Substitutions in an antibody Fv against human FDXACB1

Target, from ferredoxin-fold anticodon-binding domain-containing protein 1 (FDXACB1): LYPPCYVHDVSFWIDQKKGFDELEFHTVARAVSQDTIISIQFLSRFQHPKTQQVSLCYRLTYQTCDKALTQQQVASMQSQFRKEIQQHLYVIPR

Starting Fv: VH: QVQLVQSGAEVKKPGATVKISCKVSGYTFTDYYMHWVQQAPGKGLEWMGRVDPEDGETKYDPKFQGRVTITADTSTDTAYMELSSLRSEDTAVYYCARDYYGDISYWRYFDYWGQGTLVTVSS VL: DIVMTQSPDSLAVSLGERATINCKSSQSVLYSVDNKNYLAWYQQKPGQPPKLLIYWASTRESGVPDRFSGSGSGTDFTLTISSLQAEDVAVYYCQQYYSTPTFGQGTKLEQL

Backbone model:
């Protein structure tokens, strides 16, 4: 039996000139989590009615094959992931 | 009246370096990426790389990585592509091309192209 | 890299007849976030740069005649010229921009 699964959503504003590189987003997610993120699902696009800024929301599912993850380990991975996408993808986490 | 005007044809020997210019007019240079595309004789089109003129950020196709340098000079509204260590298979027409400024896409299509610059590499 | 394959490599069509050019990608170019096919078509005449005809698979660029139309989704796309004109003699390229841009090998369209 596999250990418990953890689900965290991430949403962020994109830079509309630079654009959003979804393939690199997946690459960053896998690298930061050492492949612990097993699913990355697009949830929604939101455009702010006043500023016209666009944000995207993705759902990340964390699970391992052979060792239990703790909620604290997943929270740390999620925090690092948010930092990494801001540094590598022209996004601002919400 | 967007225009992209490239420098003239060049003849080079193997091992040399070529630098092609692409001067723009009719739009704000820093608002759009500038791309470079190679077309070898009787062959199709191959993307080489791009630059963001606003901050100088570049991306290159691995095929050209290490030999190509793409730059932008905002004081003259001119982009440059430099290709070093030229080989005979680099004989081609080289195009600059502007991408579309969109809302979410990272990669885009090319709405305006320069007239092309023929580079001939012969021994 | 996404490989783009066009068919046929060349074709000859009589003036006023329909020309059909196919383009197939090695993987889907339909982007789920905006539900658009990231596929463009270009026309290139001898000694000239490519000229954009169609983007997002089916949207005609401003100034492109109505006889040009694009269709398809996912991996299979078609450029159609409903009634060939003499000035349509050119090489046609498809291009994906879902990932690092790649182009089809080109289809040479000739007047029969």
């Amino acid at each position: 039996l596999y250990p418990p699964c953890y689900v965290h959503d991430v949403s962020f504003w994109i830079d509309q000139k630079k654009g959003f590189d979804e393939l690199e987003f997946h690459t960053v997610a896998r690298a930061v989590s050492q492949d612990t993120i097993i699913s990355i699902q697009f949830l929604s696009r939101f455009q702010h009615p006043k500023t016209q800024q666009v944000s995207l929301c993705y759902r990340l599912t964390y699970q391992t094959c052979d060792k239990a993850l703790t909620q604290q380990q997943v929270a740390s991975m999620q925090s690092q992931f948010r930092k990494e996408i801001q540094q590598h993808l022209y996004v601002i986490p919400r | 009246q967007v225009q992209l005007v490239q420098s003239g044809a060049e003849v080079k020997k193997p091992g040399a370096t070529v630098k092609i210019s692409c001067k723009v007019s009719g739009y704000t240079f820093t608002d759009y990426y500038m791309h470079w595309v190679q077309q070898a004789p009787g062959k199709g089109l191959e993307w080489m790389g791009r630059v963001d003129p606003e901050d100088g950020e570049t991306k290159y196709d691995p095929k050209f990585q290490g030999r190509v340098t793409i730059t932008a000079d905002t004081s003259t509204d001119t982009a440059y592509m430099e290709l070093s260590s030229l080989r005979s298979e680099d004989t081609a027409v080289y195009y600059c091309a502007r991408d579309y400024y969109g809302d979410i896409s990272y990669w885009r299509y090319f709405d305006y192209w320069g007239q092309g610059t023929l580079v001939t590499v012969s021994s | 890299d996404i490989v783009m394959t066009q068919s046929p490599d060349s074709l000859a069509v009589s003036l006023g007849e329909r020309a059909t050019i196919n383009c197939k990608s090695s993987q889907s170019v339909l982007y789920s976030v905006d539900n658009k096919n990231y596929l463009a078509w270009y026309q290139q005449k001898p000694g000239q740069p490519p000229k954009l005809l169609i983007y997002w698979a089916s949207t005609r660029e401003s100034g492109v005649p109505d006889r040009f139309s694009g269709s398809g989704s996912g991996t299979d796309f078609t450029l159609t010229i409903s009634s060939l004109q003499a000035e349509d003699v050119a090489v046609y390229y498809c291009q994906q921009y879902y990932s690092t841009p790649t182009f089809g090998q080109g289809t040479k369209l000739e007047q029969l």

The site combined a target loop carrying K17, K18 and F20, a helix bearing E22 and L23, and a strand surface including I14, F42, R45, L56 and Y58. Binder residues are marked HC (heavy chain) or LC (light chain) and numbered sequentially along each chain. All structures and binding effects here were computed, not measured.

At the start, HC D52, E54, D55 and E57 formed salt bridges with the lysine pair, target K17 and K18. In CDR-H3, HC I104 paired its backbone with that of target F20, while HC Y106 lay along target G19 to D21. In CDR-L1, LC Y31 rested against target E22 and LC V33 against target F42. Each mutant was made from, and compared with, the working design, meaning the best one so far.

1. Change: LC V33I with LC W56Y. Predicted effect on the Fv's hold: neither tighter nor looser. Where valine had met only target F42, isoleucine also reached F20, L56 and Y58, and LC Y98 picked up target L23. LC position 56 made no lasting contact either way. The contacts did not explain why broader hydrophobic coverage brought no gain, and the starting Fv remained the working design.

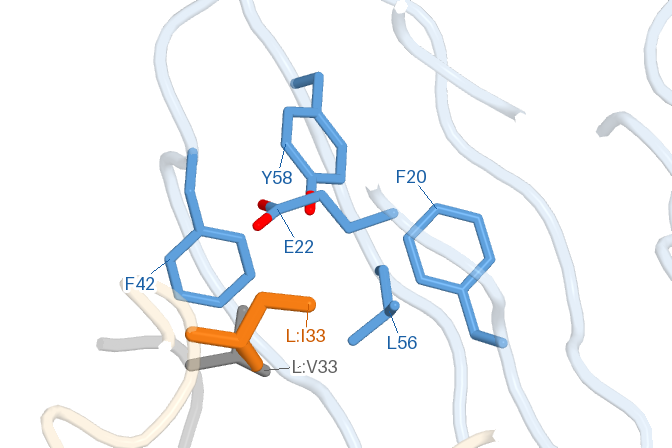
LC V33I, with the old side chain gray, the new one orange, and target F20, E22, F42, L56 and Y58 blue. Dashes in these pictures mark polar contacts in a single prediction; the text goes by what most predictions agree on, which may be fewer bonds.

2. When introduced together, LC Y31W and V33S left predicted binding about the same. Tryptophan stayed against target E22 and added a hydrogen bond to it, the smaller serine still touched target F42, and HC I104 gained target L56. Both substitutions preserved the existing contacts, and neither was kept.

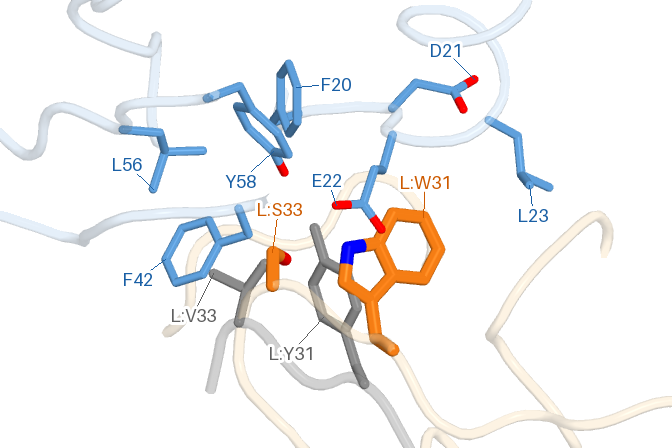
LC Y31W and V33S near target F20, E22, L23 and F42.

3. The computed effect of LC V33S plus T100H was neutral. Serine retained target F42 and hydrogen-bonded to target E22 through both backbone and side chain. LC Y31 and S32 also gained bonds to that glutamate, and LC Y98 met target L23, while LC position 100 remained unengaged. Bonds to an exposed glutamate compete with water, which may be why they added so little. The working design stood.

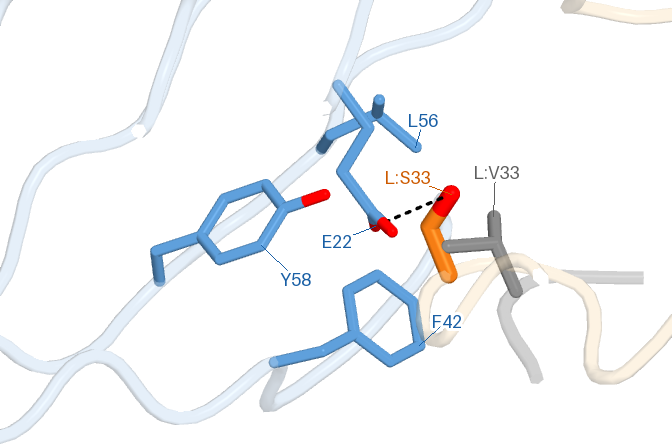
LC V33S beside target E22, F42, L56 and Y58.

4. Change: LC S32N with V33S. Modelled hold on the target: essentially unchanged. Asparagine grazed target F42 from a position that had lacked a steady partner, and serine took over valine's contact with the same ring. The interface hardly differed, and the pair was dropped.

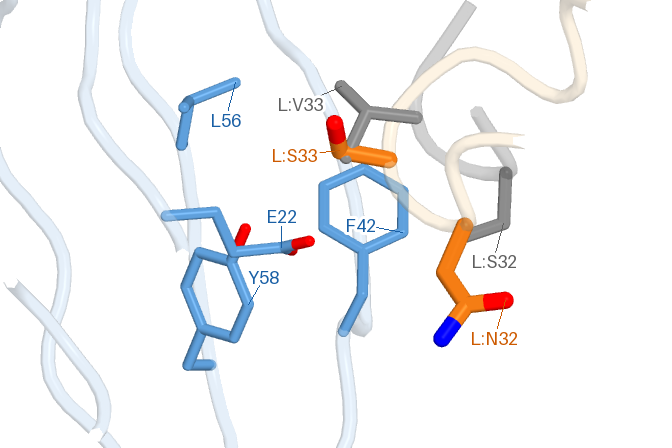
LC S32N and V33S with target E22, F42, L56 and Y58.

5. Introducing LC V33S and N35E made no appreciable difference to predicted binding. Serine kept target F42 and added a backbone hydrogen bond to target E22, and LC Y98 again reached target L23. The new glutamate, like the asparagine before it, found no stable partner, so its charge went unused. Nothing was carried forward.

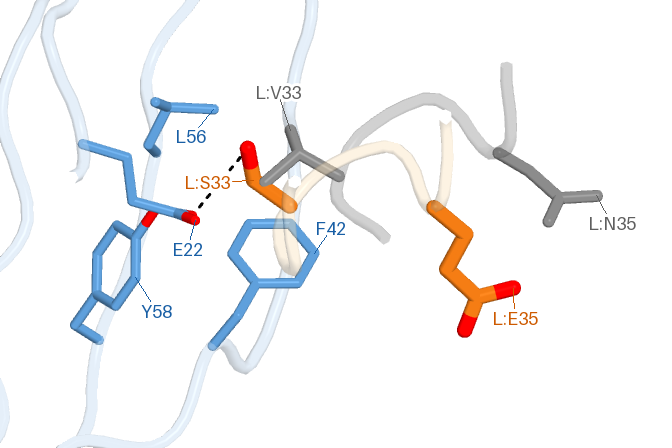
LC V33S and N35E with target E22, F42, L56 and Y58.

6. The effect of LC V33L on predicted binding was favorable. Leucine touched target F20 as well as F42. Elsewhere, LC Y31 gained a hydrogen bond to target E22 and HC Y106 lost target G19. A nonpolar side chain plausibly suited the two phenyl rings, but isoleucine had reached further without benefit in mutant 1, alongside another substitution, so shape may have mattered more than coverage. This became the working design.

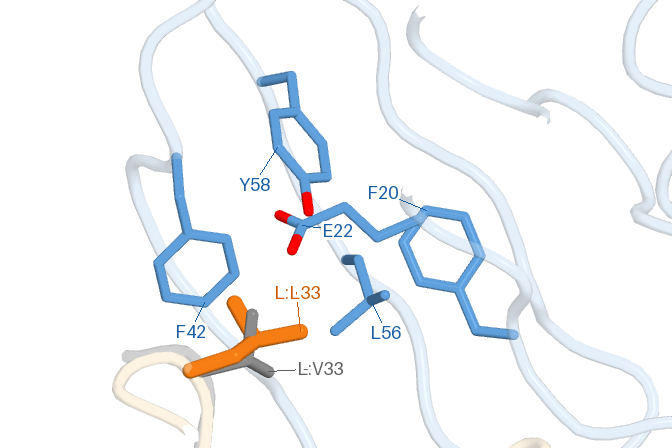
LC V33L among target F20, E22, F42, L56 and Y58.

7. Change: LC L33S with Y97H. Expected hold on the target: looser. Serine kept target F42, touched L56 and made a backbone bond to E22, but gave up F20. LC Y31 lost its hydrogen bond to target E22, and LC position 97 had no steady contact before or after. New HC Y106 contacts with target G19, F20 and Y90 apparently did not compensate, so leucine stayed.

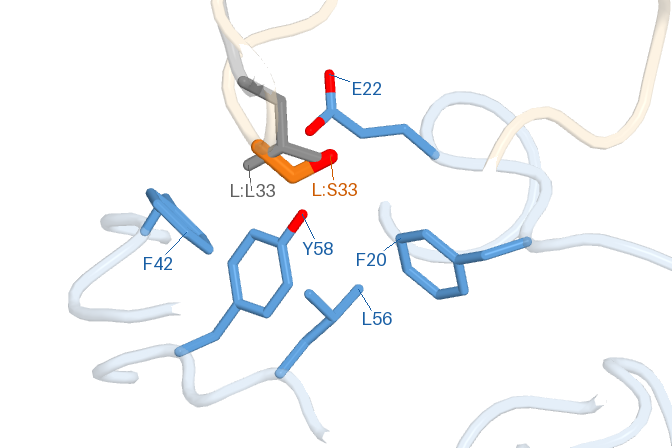
LC L33S facing target F20, E22, F42 and L56.

8. Put into the working design, LC L33S and T59Y impaired predicted binding. Serine again traded target F20 for a backbone bond to target E22, with the same loss at LC Y31 and gains at HC Y106. LC position 59 never engaged the target. A similar result with a different companion pointed to the removal of leucine as the likely cause, and the mutant was discarded.

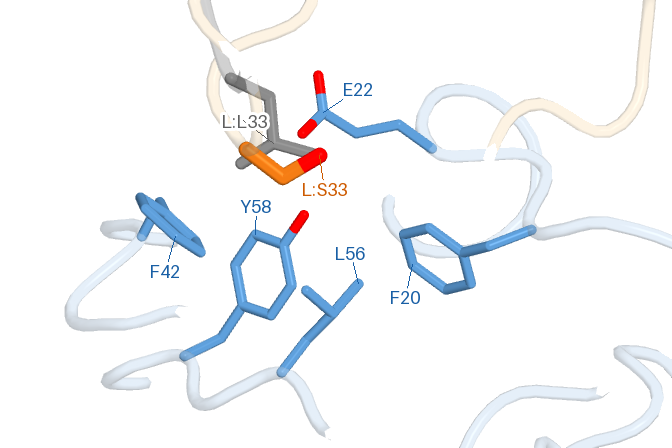
LC L33S alongside target F20, E22, F42 and Y58.

9. The modelled effect of LC L33N was detrimental. Asparagine hydrogen-bonded to target E22 and Y58 and still met F42, but no longer F20. This lone substitution gave a clean comparison: an amide of roughly leucine's size fared worse despite its new bonds, perhaps because shedding water beside aromatic rings cost more than those bonds returned. Leucine was retained.

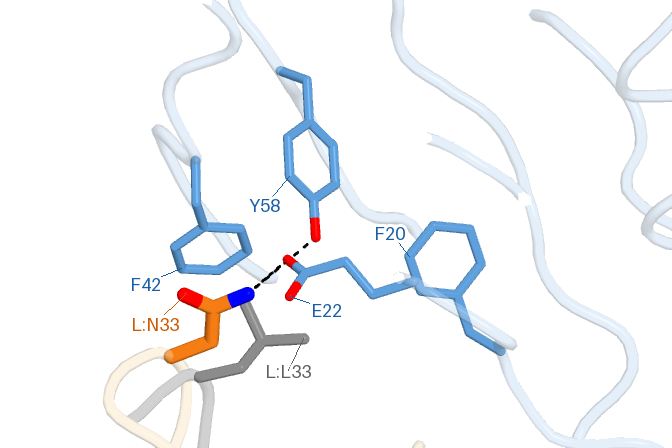
LC L33N near target F20, E22, F42 and Y58.

10. Change: LC L33S with P101Y. Predicted grip: weaker. Serine held only target F42, and LC position 101 stayed without a regular partner. LC S32 bonded to target E22 as LC Y31 lost that bond, HC D103 bonded to target Q16, and HC Y106 regained target G19. Extra polar contacts again seemed a poor exchange for leucine against target F20, and the working design was unchanged.

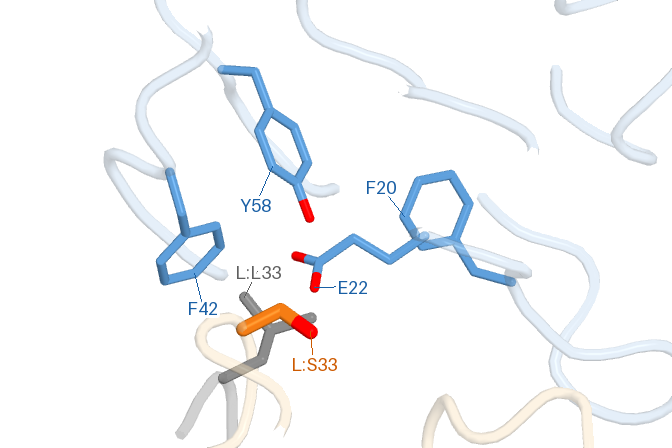
LC L33S with target F20, E22, F42 and Y58.

11. When introduced together, LC L33P and Y38F greatly improved predicted binding. Proline kept target F20 and F42 and added L56, while neither aromatic residue at LC position 38 made steady contact. HC I104 reached target R45, and HC Y106 gained target G19 and a backbone bond with F20. Meanwhile HC Y33, Y101 and R108 let go of target K18, K17 and Q16, respectively. Proline may have supplied a compact nonpolar surface while stiffening CDR-L1, though its share could not be separated from that of LC Y38F. Both entered the working design.

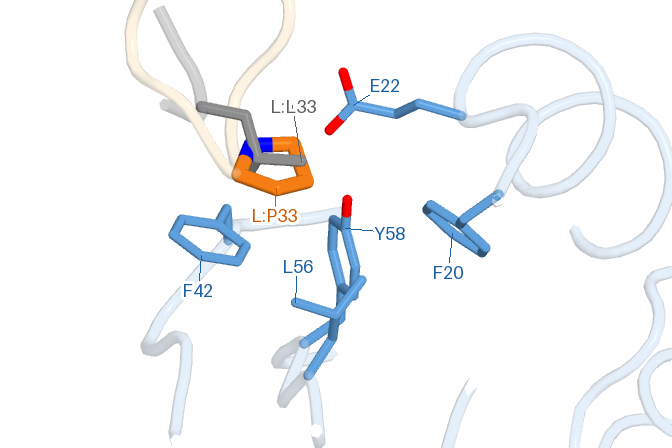
LC L33P among target F20, E22, F42, L56 and Y58.

12. The computed effect of HC Y100W with LC F38Y and W56Y was unfavorable. None of these positions held a lasting target contact before or after. Target R45 switched its salt bridge from LC D34 to HC D103, and LC S99 met target L23. An indirect shift of the loops was possible, but the contacts singled out no substitution. All three were rejected.

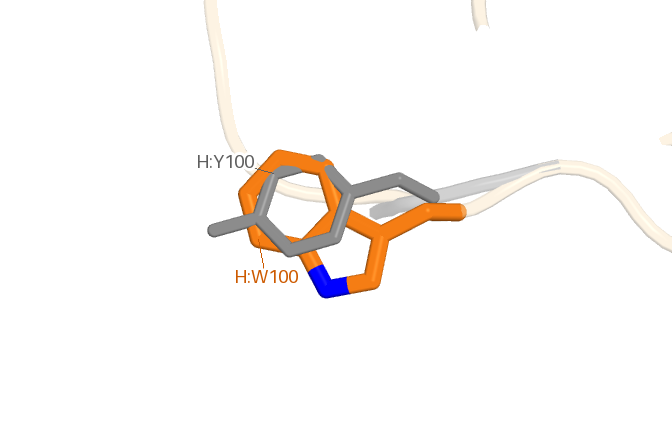
HC Y100W, with no target residue close enough to be drawn.

13. Change: LC Y31F, P33S and F38Y. Modelled hold: far looser. Lacking tyrosine's hydroxyl, LC F31 lost the bond to the target F20 backbone and touched only target E22. Serine kept target F42 but surrendered F20 and L56. Target R45 lost both HC I104 and LC D34, and LC S32 left target F42, although HC Y33 and E57 gained target K18 and Y90, respectively. Much of the CDR-L1 fit seemed to have unravelled, and the mutant was dropped.

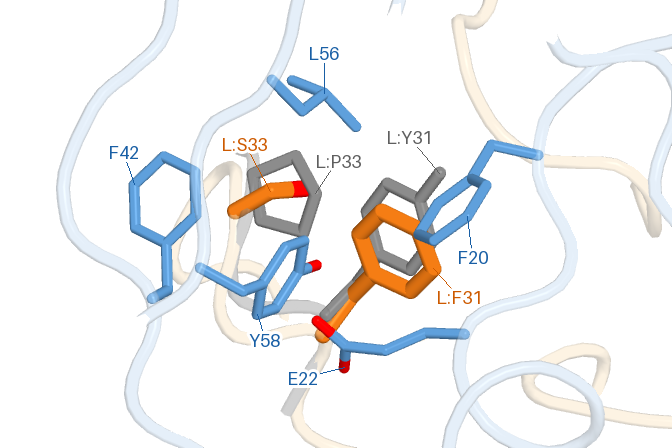
LC Y31F and P33S near target F20, E22, F42 and L56.

14. Introducing LC P33S, N35D and F38Y severely weakened predicted binding. Serine again lost target F20 and L56, while LC positions 35 and 38 remained unengaged. HC I104, Y106 and W107 lost target R45, Y90 and D21, respectively, and the earlier HC contacts with target Q16 to K18 returned. Mutants 12 to 14 all shared LC F38Y, but the two that also removed proline fell further, suggesting that proline mattered without isolating it. The working design stood.

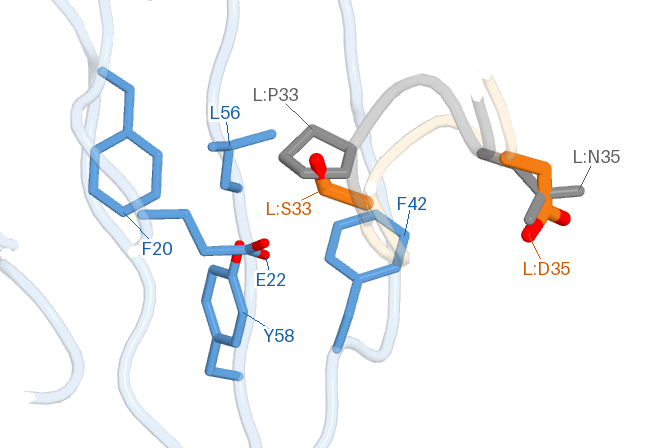
LC P33S and N35D with target F20, E22, F42 and L56.

15. The effect of LC S32H, S99G and T100H on predicted binding was slightly favorable. LC H32 preserved serine's backbone and side-chain bonds to target E22 and its contact with target F42, and also leaned against the glutamate. LC position 99 still only brushed target L23, and LC position 100 stayed unengaged. The imidazole's larger surface may have helped, but the small gain belonged to the trio, which was kept.

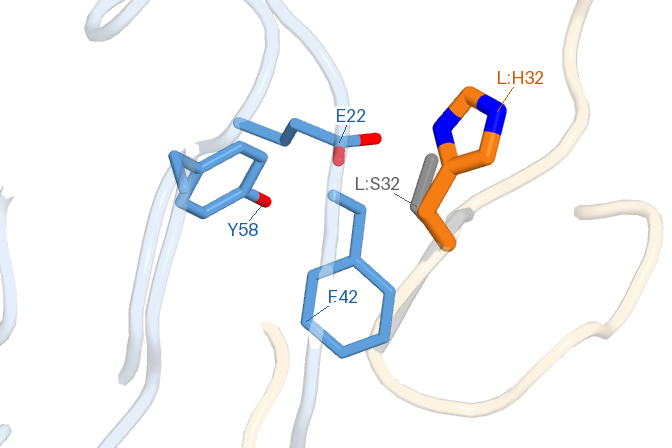
LC S32H beside target E22, F42 and Y58.

Mutant 15 was the best overall and was predicted to bind far better than the starting Fv, from which it differed by LC S32H, V33P, Y38F, S99G and T100H.

Final Fv: VH: QVQLVQSGAEVKKPGATVKISCKVSGYTFTDYYMHWVQQAPGKGLEWMGRVDPEDGETKYDPKFQGRVTITADTSTDTAYMELSSLRSEDTAVYYCARDYYGDISYWRYFDYWGQGTLVTVSS VL: DIVMTQSPDSLAVSLGERATINCKSSQSVLYHPDNKNFLAWYQQKPGQPPKLLIYWASTRESGVPDRFSGSGSGTDFTLTISSLQAEDVAVYYCQQYYGHPTFGQGTKLEQL

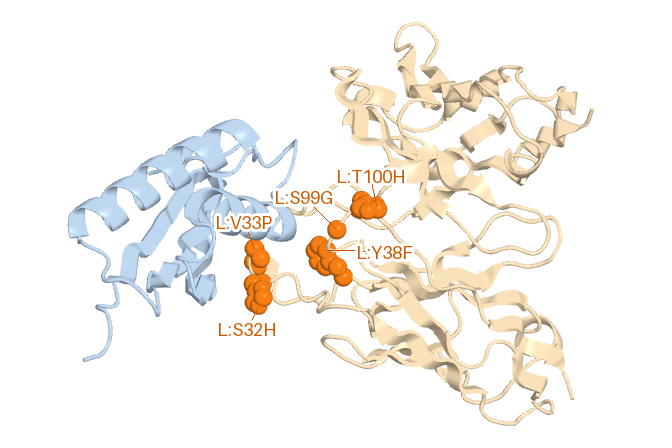
The final complex, with the target pale blue, the Fv pale orange, and side chains that differ from the start as orange spheres.

The predictions favored a well-fitted nonpolar residue at LC position 33, against target F20, F42 and L56. Proline, together with LC F38, did best, and leucine helped on its own. Around it, the preferred design had LC Y31 bonding to the target F20 backbone, hydrogen-bonding rings at LC H32 and Y98 against target E22, and acidic LC D34 opposite target R45.

The modelled HC interface used acidic D52, E54, D55 and E57 for target K17 and K18. Hydrophobic HC I104 and aromatic HC Y106 both paired with the target F20 backbone, and HC W107 bonded to target D21. These positions were never varied, so their preferences remained untested.

The predictions argued against replacing leucine or proline at LC position 33 with a small polar residue, even when hydrogen bonds were gained, and against the combinations that restored LC Y38, one of which also removed the LC Y31 hydroxyl. Added contacts alone were a poor guide to tighter predicted binding.